Researcher: The target is an MmcQ/YjbR family DNA-binding protein from Bacteroidales: MNIEDVRLECVSCHPAVEETFPFDDTNLVMKIGGKMFALLPLDNPDTISLKCDPALAVELRERYAGINPAWHFNKVHWIQIDISSVPDDVIRAQVAMSFSLVADKLTRKAKASLGL

The starting binder is a nanobody, numbered sequentially along its chain: QVQLVETGGGLVQAGGSLRLSCAASGRTSIIYAMAWFRQAPGTEREFVALIDVVGYTEYADSVKGRFVISRDNDKNMAYLQMNSLKSEDTAIYYCGAISAALAGGNPYSQKDYYWGQGTQVTVSS

Backbone model:
Amino acid sequence: MNIEDVRLECVSCHPAVEETFPFDDTNLVMKIGGKMFALLPLDNPDTISLKCDPALAVELRERYAGINPAWHFNKVHWIQIDISSVPDDVIRAQVAMSFSLVADKLTRKAKASLGL
Amino acid sequence: QVQLVETGGGLVQAGGSLRLSCAASGRTSIIYAMAWFRQAPGTEREFVALIDVVGYTEYADSVKGRFVISRDNDKNMAYLQMNSLKSEDTAIYYCGAISAALAGGNPYSQKDYYWGQGTQVTVSS
Repeated sequence: MNIEDVRLECVSCHPAVEETFPFDDTNLVMKIGGKMFALLPLDNPDTISLKCDPALAVELRERYAGINPAWHFNKVHWIQIDISSVPDDVIRAQVAMSFSLVADKLTRKAKASLGL
Repeated sequence: QVQLVETGGGLVQAGGSLRLSCAASGRTSIIYAMAWFRQAPGTEREFVALIDVVGYTEYADSVKGRFVISRDNDKNMAYLQMNSLKSEDTAIYYCGAISAALAGGNPYSQKDYYWGQGTQVTVSS
């Protein structure tokens, strides 16, 4: 997958997904209910960062050489993925899992208002 | 790590309906997708339907338009609504779950699924 394919995968998770640039004009941050679930560096488009369950993150890093602890995030709860070397179906699954993890932790009121 | 329990099987007349339920427990936070498979005597277990954590669904051609898979994330439940049942739908129905670490595999492959013990569905003429 390329970075545009990942962007489309993120947007397809739910109609309420927001595309934002909270840090600069090159790091695209995907949010649901104001909470980030993906970071897509548009100027270095080989790696993405996703939120991940800690036990799953350990298993993914052991299984895929292209999956590593995230640099500027909580390494326990975030992974970096090399989208040129990790299989497409794995990337799609981790996008969906990151979205689900973040969306599930929203308040019941926020979930209802967003159609979750 | 993940336990699955199926309910809702039974005897039903051809043309009738049944709703199967699957309850997941244990380390449910790793589940990417839940699925239904079925096995008739003398055959291999075959794919029926799948639903992932964002609501994407897949169906076997033989059940398209008759069966509907759904899930309730808050309750860790998956459901299979089976309508317009035929005698060839008679089988043991198994709930399966796949870890997000294995999601790049063939969804029709059985070896990396967590499995329930199955529930019998019998469709009589």

Where do they meet?

Modeller: On a mostly helical surface, where the target's L56, A93, A96, M97 and F99 form a hydrophobic patch, with charged residues such as E9, D53, E59, R63 and D89 around it. The binder covers the patch with Y32 in CDR1, V53 and V54 in CDR2, and A100 in CDR3. Every structure and binding effect here is computed rather than measured.

Researcher: The binder's S109, in CDR3, has no stable contact with the target. What would you expect from S109N?

Modeller: Expect roughly unchanged binding. Asparagine makes no lasting contact either, and the starting design remains the current lead.

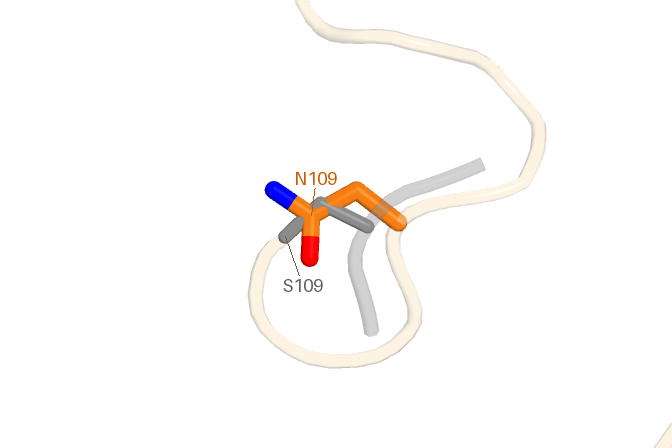
S109N, with no target residue near enough to draw; close-ups show the old side chain in gray, the new in orange and target residues in blue. Here and below, any dashes link polar atoms that lie close in one sampled model; the text counts only contacts that most of the models share.

Researcher: The binder's S29 hydrogen-bonds to the target's D53, V54 rests on C13, A96 and F99, and L102 lies against R63. Does S29N/V54I/L102G make it less effective?

Modeller: Yes, it is predicted to be less effective. The mutant cannot be placed reliably on the target, and no single replacement can be blamed.

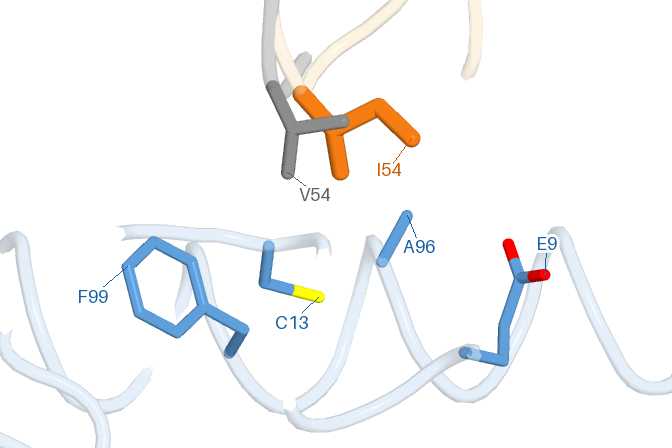
V54I laid onto the lead's pose, with the target's E9, C13, A96 and F99.

Researcher: The binder's Y32 sits against the target's A93 and M97. How would Y32S affect the bound state?

Modeller: The modelled bound state is destabilised, and no clear pose emerges. Small, polar serine probably cannot cover the hydrophobic surface that the ring covers.

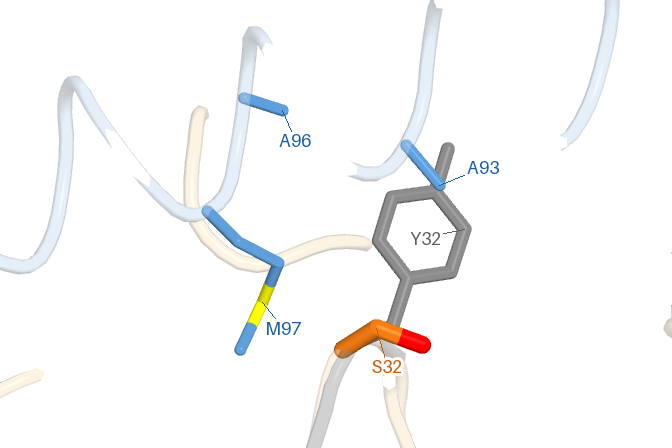
Y32S laid onto the lead's pose, with the target's A93, A96 and M97.

Researcher: Next door, the binder's I31 only grazes the target's M97. What would you expect from I31V?

Modeller: Expect weaker binding, with an uncertain pose. So faint a contact does not explain that; isoleucine may help shape CDR1.

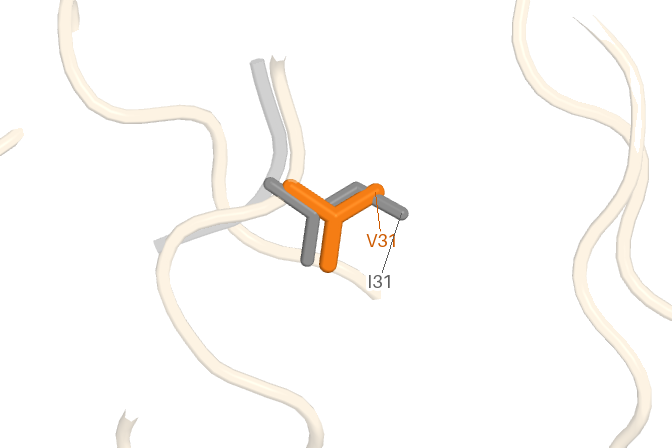
I31V laid onto the lead's pose, with no target residue near enough to draw.

Researcher: In CDR3, A103 just brushes the target's D89 and A93. Does A103V make the binder less effective?

Modeller: No, the prediction is that it becomes more effective. Valine settles against both residues, its extra methyl groups probably filling space that alanine leaves open. This mutant becomes the current lead.

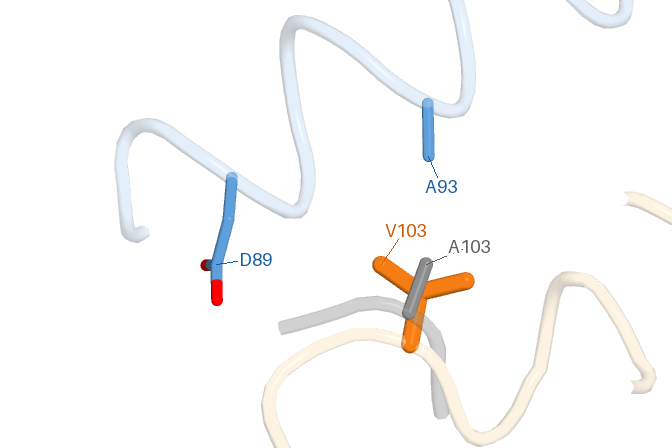
A103V with the target's D89 and A93.

Researcher: The binder's A100 nestles against the target's L56 and M97, and its backbone hydrogen-bonds to Q94. How would you characterise the impact of A100P?

Modeller: The bound state is predicted to be greatly destabilised, with no dependable pose. Proline restricts the backbone, and this version of the binder may not accommodate that.

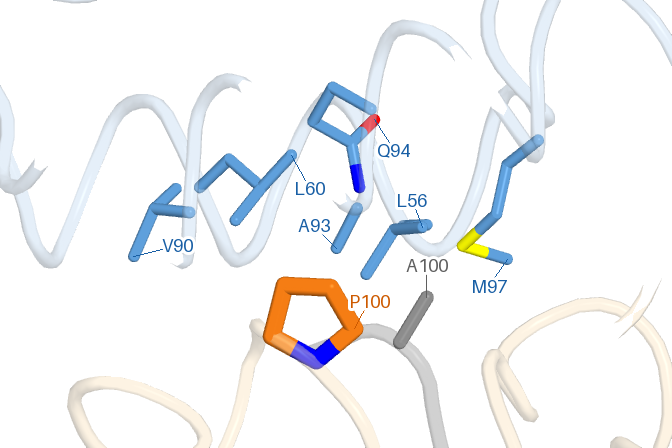
A100P with the target's L56, A93, Q94 and M97 among its neighbours.

Researcher: The binder's S109 still has no regular partner on the target. What would you expect from S109N now that V103 is present?

Modeller: Expect stronger binding this time, probably. N109 still stays off the target, so contacts offer no explanation. The current lead is now A103V/S109N.

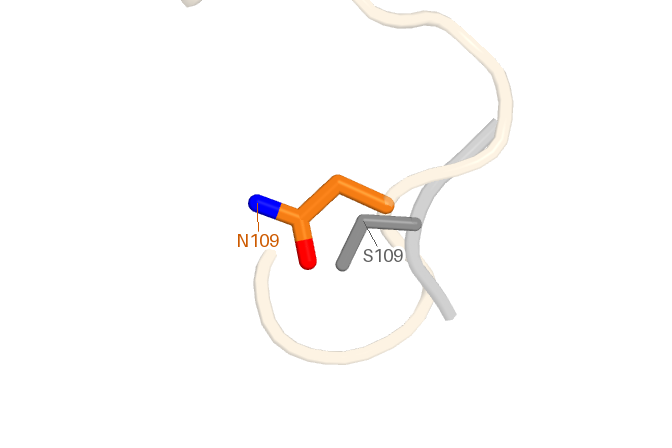
S109N, with no target residue within drawing range.

Researcher: In that lead, A100 keeps its contacts with the target's L56, M97 and Q94. Does A100P make this binder less effective?

Modeller: Yes, less effective by prediction, and again the pose is unresolved. N109 does not appear to be enough to make proline acceptable.

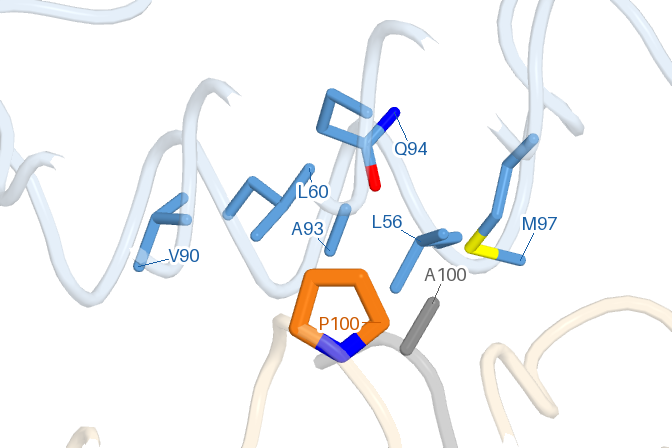
A100P surrounded by target residues including L56, V90, Q94 and M97.

Researcher: The binder's Y56, in CDR2, has no consistent target contact. What does Y56R do to the bound state?

Modeller: The computed bound state is greatly stabilised. Arginine forms a salt bridge with the target's E9. Its long, positively charged side chain likely adds an anchor at the acidic edge of the site, where tyrosine provides none. R56 joins the current lead.

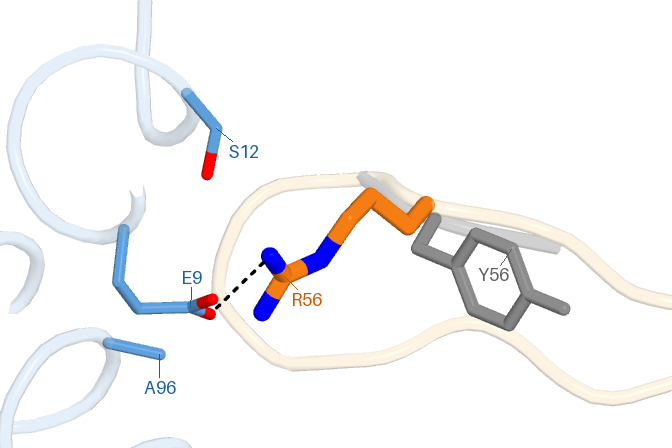
Y56R with the target's E9, S12 and A96.

Researcher: In CDR1, the binder's R27 forms a salt bridge with the target's E59. What would you expect from R27K?

Modeller: Expect about the same binding. Lysine keeps the charge but holds no steady contact, which suggests this bridge contributes little. The lead keeps R27.

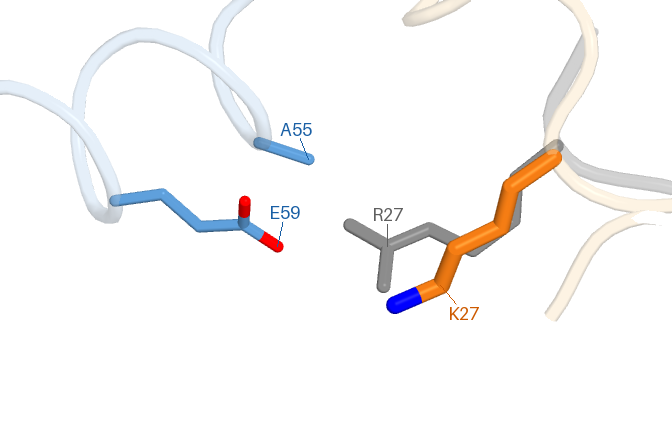
R27K with the target's A55 and E59.

Researcher: Back to the binder's A100, against the target's L56 and M97 and bonded to Q94. Does A100Y make it less effective?

Modeller: Yes, far less effective in the prediction. Tyrosine contacts the target's L56, A93 and M97, but the Q94 bond disappears. The binder's Y32 also loses M97, A101 stops resting on E59, and V103 loses A93. The large ring probably pushes its neighbours off the surface.

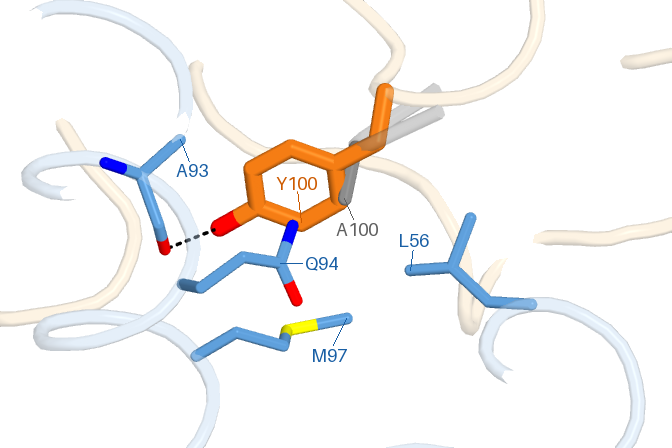
A100Y with the target's L56, A93, Q94 and M97.

Researcher: With A100 still in that spot, the binder's L102 only skims the target's R63, and G104 skims D89. How would you characterise A100P/L102A/G104T?

Modeller: The bound state is predicted to be stabilised. P100 fits against the target's L56, A93 and M97 without the Q94 bond, A102 still only skims R63, and T104 rests on P87. Elsewhere, the binder's I30 gains L56, Y32 gains A96, and A101 gains a backbone hydrogen bond to Y64, while framework D74 loses its salt bridge to K111.

Proline's compact ring may suit this hollow once the surrounding binder changes, but the gain cannot be assigned to any one replacement. All three enter the current lead.

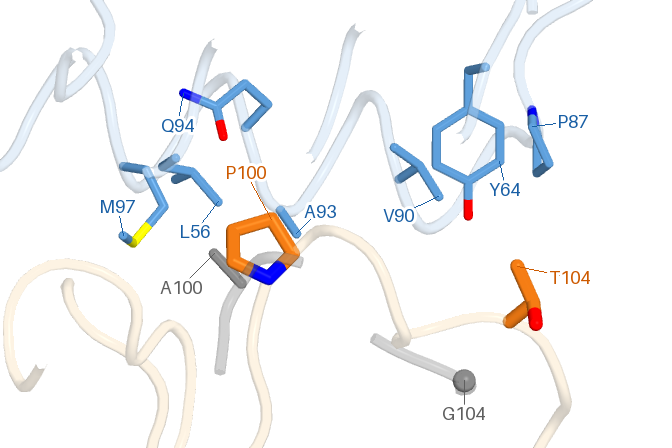
A100P and G104T with target residues including L56, Y64, P87, A93 and M97.

Researcher: The binder's I31 remains only lightly in touch with the target's M97. What would you expect from I31F?

Modeller: Expect weaker binding, likely. Phenylalanine finds no lasting contact. The binder's P100 gains a backbone hydrogen bond to the target's Q94, but S29 loses D53, I30 loses L56, and A101 loses its Y64 bond. With both a smaller and a larger residue faring worse, isoleucine may be supporting the loop's shape.

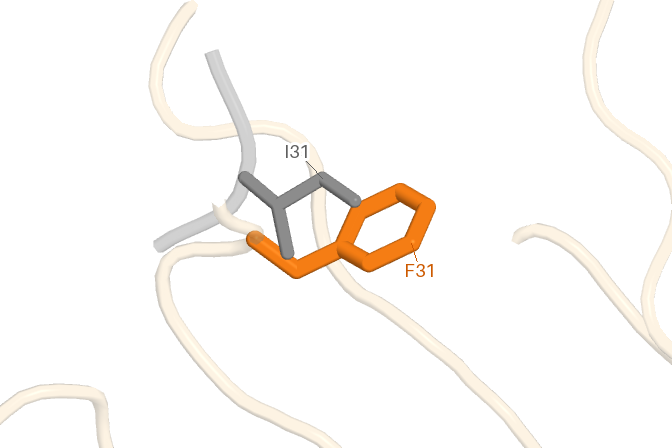
I31F, with no target residue close enough to show.

Researcher: The binder's Y32 now covers the target's A93, A96 and M97, P100 meets L56, A93 and M97, and T104 meets P87. Does Y32M/P100A/T104R make it less effective?

Modeller: Yes, it is expected to be less effective. M32 keeps tyrosine's partners, A100 keeps the target's L56 and M97, and R104 keeps P87 while adding a salt bridge to D89. The binder's R27 also gains a bridge to D53, and G105 a backbone hydrogen bond to D89.

However, position 100 loses A93, I30 loses L56, V103 no longer rests on D89, and A101 loses its Y64 bond. The new polar contacts seem not to repay the looser fit, though the replacements' effects cannot be separated.

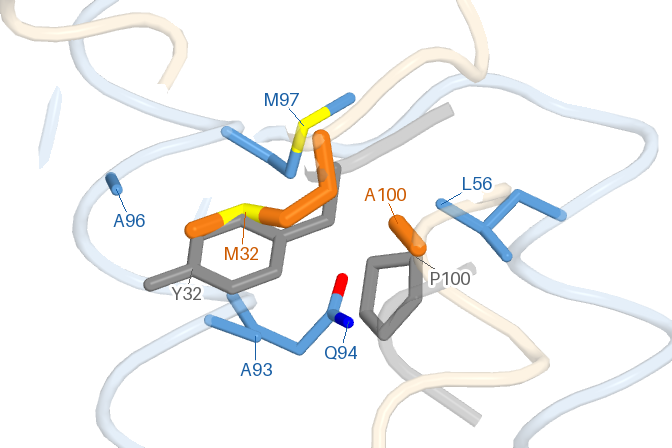
P100A and Y32M with the target's L56, A93, Q94, A96 and M97.

Researcher: The binder's A102 hardly reaches the target's R63. What is the impact of A102Y on the bound state?

Modeller: Its predicted stability is essentially unaltered. Tyrosine lies against R63, while the binder's Y32 loses A96. The changes may cancel, or this contact may matter little. A102 stays.

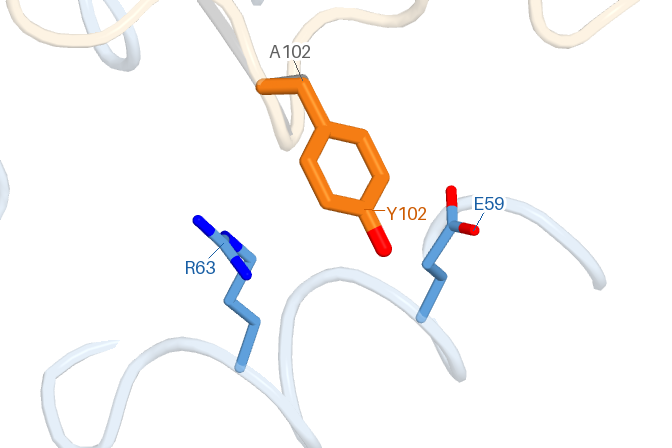
A102Y with the target's E59 and R63.

Researcher: The binder's I31 grazes the target's M97, and V54 sits on A96 and F99. A101 rests on E59, with backbone hydrogen bonds to R63 and Y64. What would you expect from I31L/V54H/A101S?

Modeller: Expect much weaker binding, with no trustworthy pose. Polar side chains replace two small nonpolar ones in contact with the target, and the sensitive position 31 changes too. Any of these could contribute.

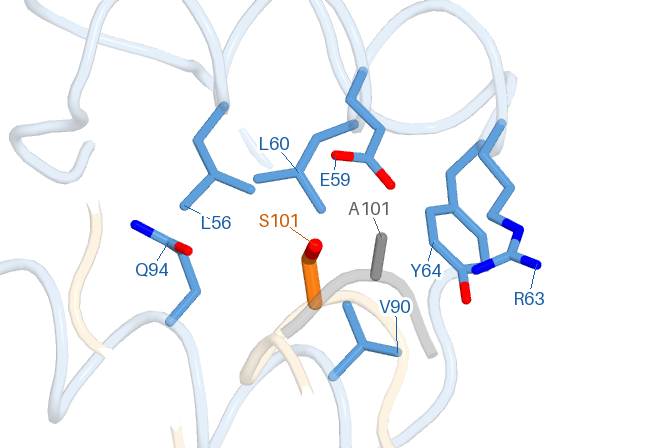
A101S laid onto the lead's pose, with target residues including E59, R63 and Y64.

Researcher: Take the binder's A101 alone, with those same contacts to the target's E59, R63 and Y64. Does A101R make it less effective?

Modeller: Yes, less effective as modelled. Arginine keeps those contacts and adds a salt bridge to E59. The binder's G105 gains a backbone hydrogen bond to the target's D89, but T104 leaves P87. The longer side chain may shift CDR3 at a cost the bridge cannot cover.

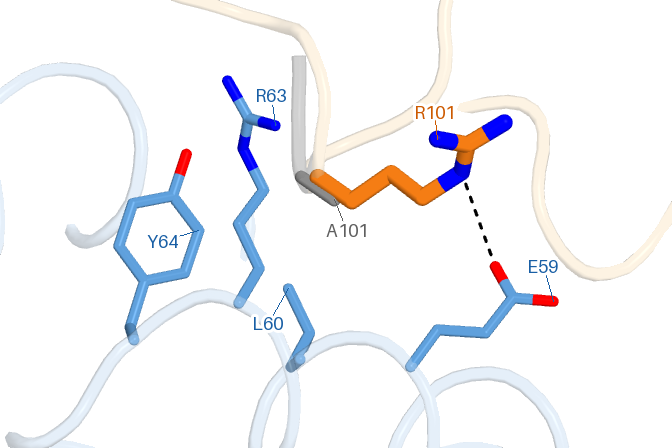
A101R with the target's E59, L60, R63 and Y64.

Researcher: Which design comes out best overall?

Modeller: Y56R/A100P/L102A/A103V/G104T/S109N, which is predicted to bind far better than the start and has a confidently modelled interface. Its sequence is: QVQLVETGGGLVQAGGSLRLSCAASGRTSIIYAMAWFRQAPGTEREFVALIDVVGRTEYADSVKGRFVISRDNDKNMAYLQMNSLKSEDTAIYYCGAISPAAVTGNPYNQKDYYWGQGTQVTVSS

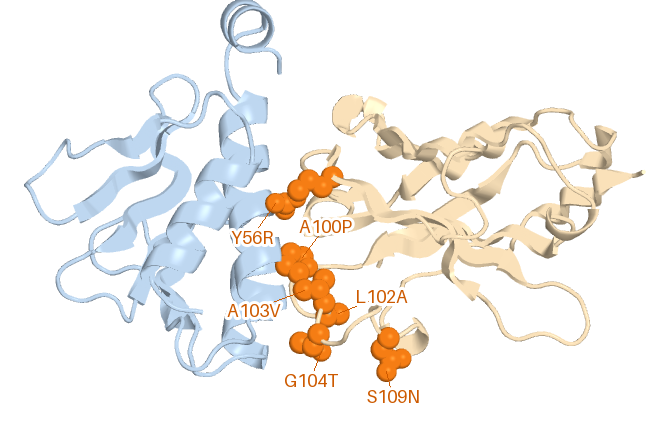
The final complex, with the target in pale blue, the binder in pale orange and side chains that differ from the start as orange spheres.

Researcher: So what does this target want from a binder?

Modeller: The predictions favor close nonpolar cover of the target's L56, A93, A96, M97 and F99, supplied by the binder's I30, Y32, V53, V54 and P100. Position 100 seems to need a compact side chain, with proline favored only in the design that also gains A102 and T104. Valine at binder position 103 extends the cover to the target's D89 and V90, and T104 reaches P87.

Around that core, the largest predicted gain from a single replacement comes from the binder's R56, which pairs with the target's E9 and finally also hydrogen-bonds to S12. The binder's S29 bonds to the target's D53, and a small A101 holds its backbone against R63 and Y64. Position 102 accepts small or large residues, and the benefit of N109 is context-dependent and unexplained.

The predictions disfavor serine at binder position 32, bulk at 100 or 101, and replacing I31 despite its slight contact. They also warn against counting on every salt bridge: the mutants that add one to the target's E59 or D89 while losing packing are both predicted to bind more weakly.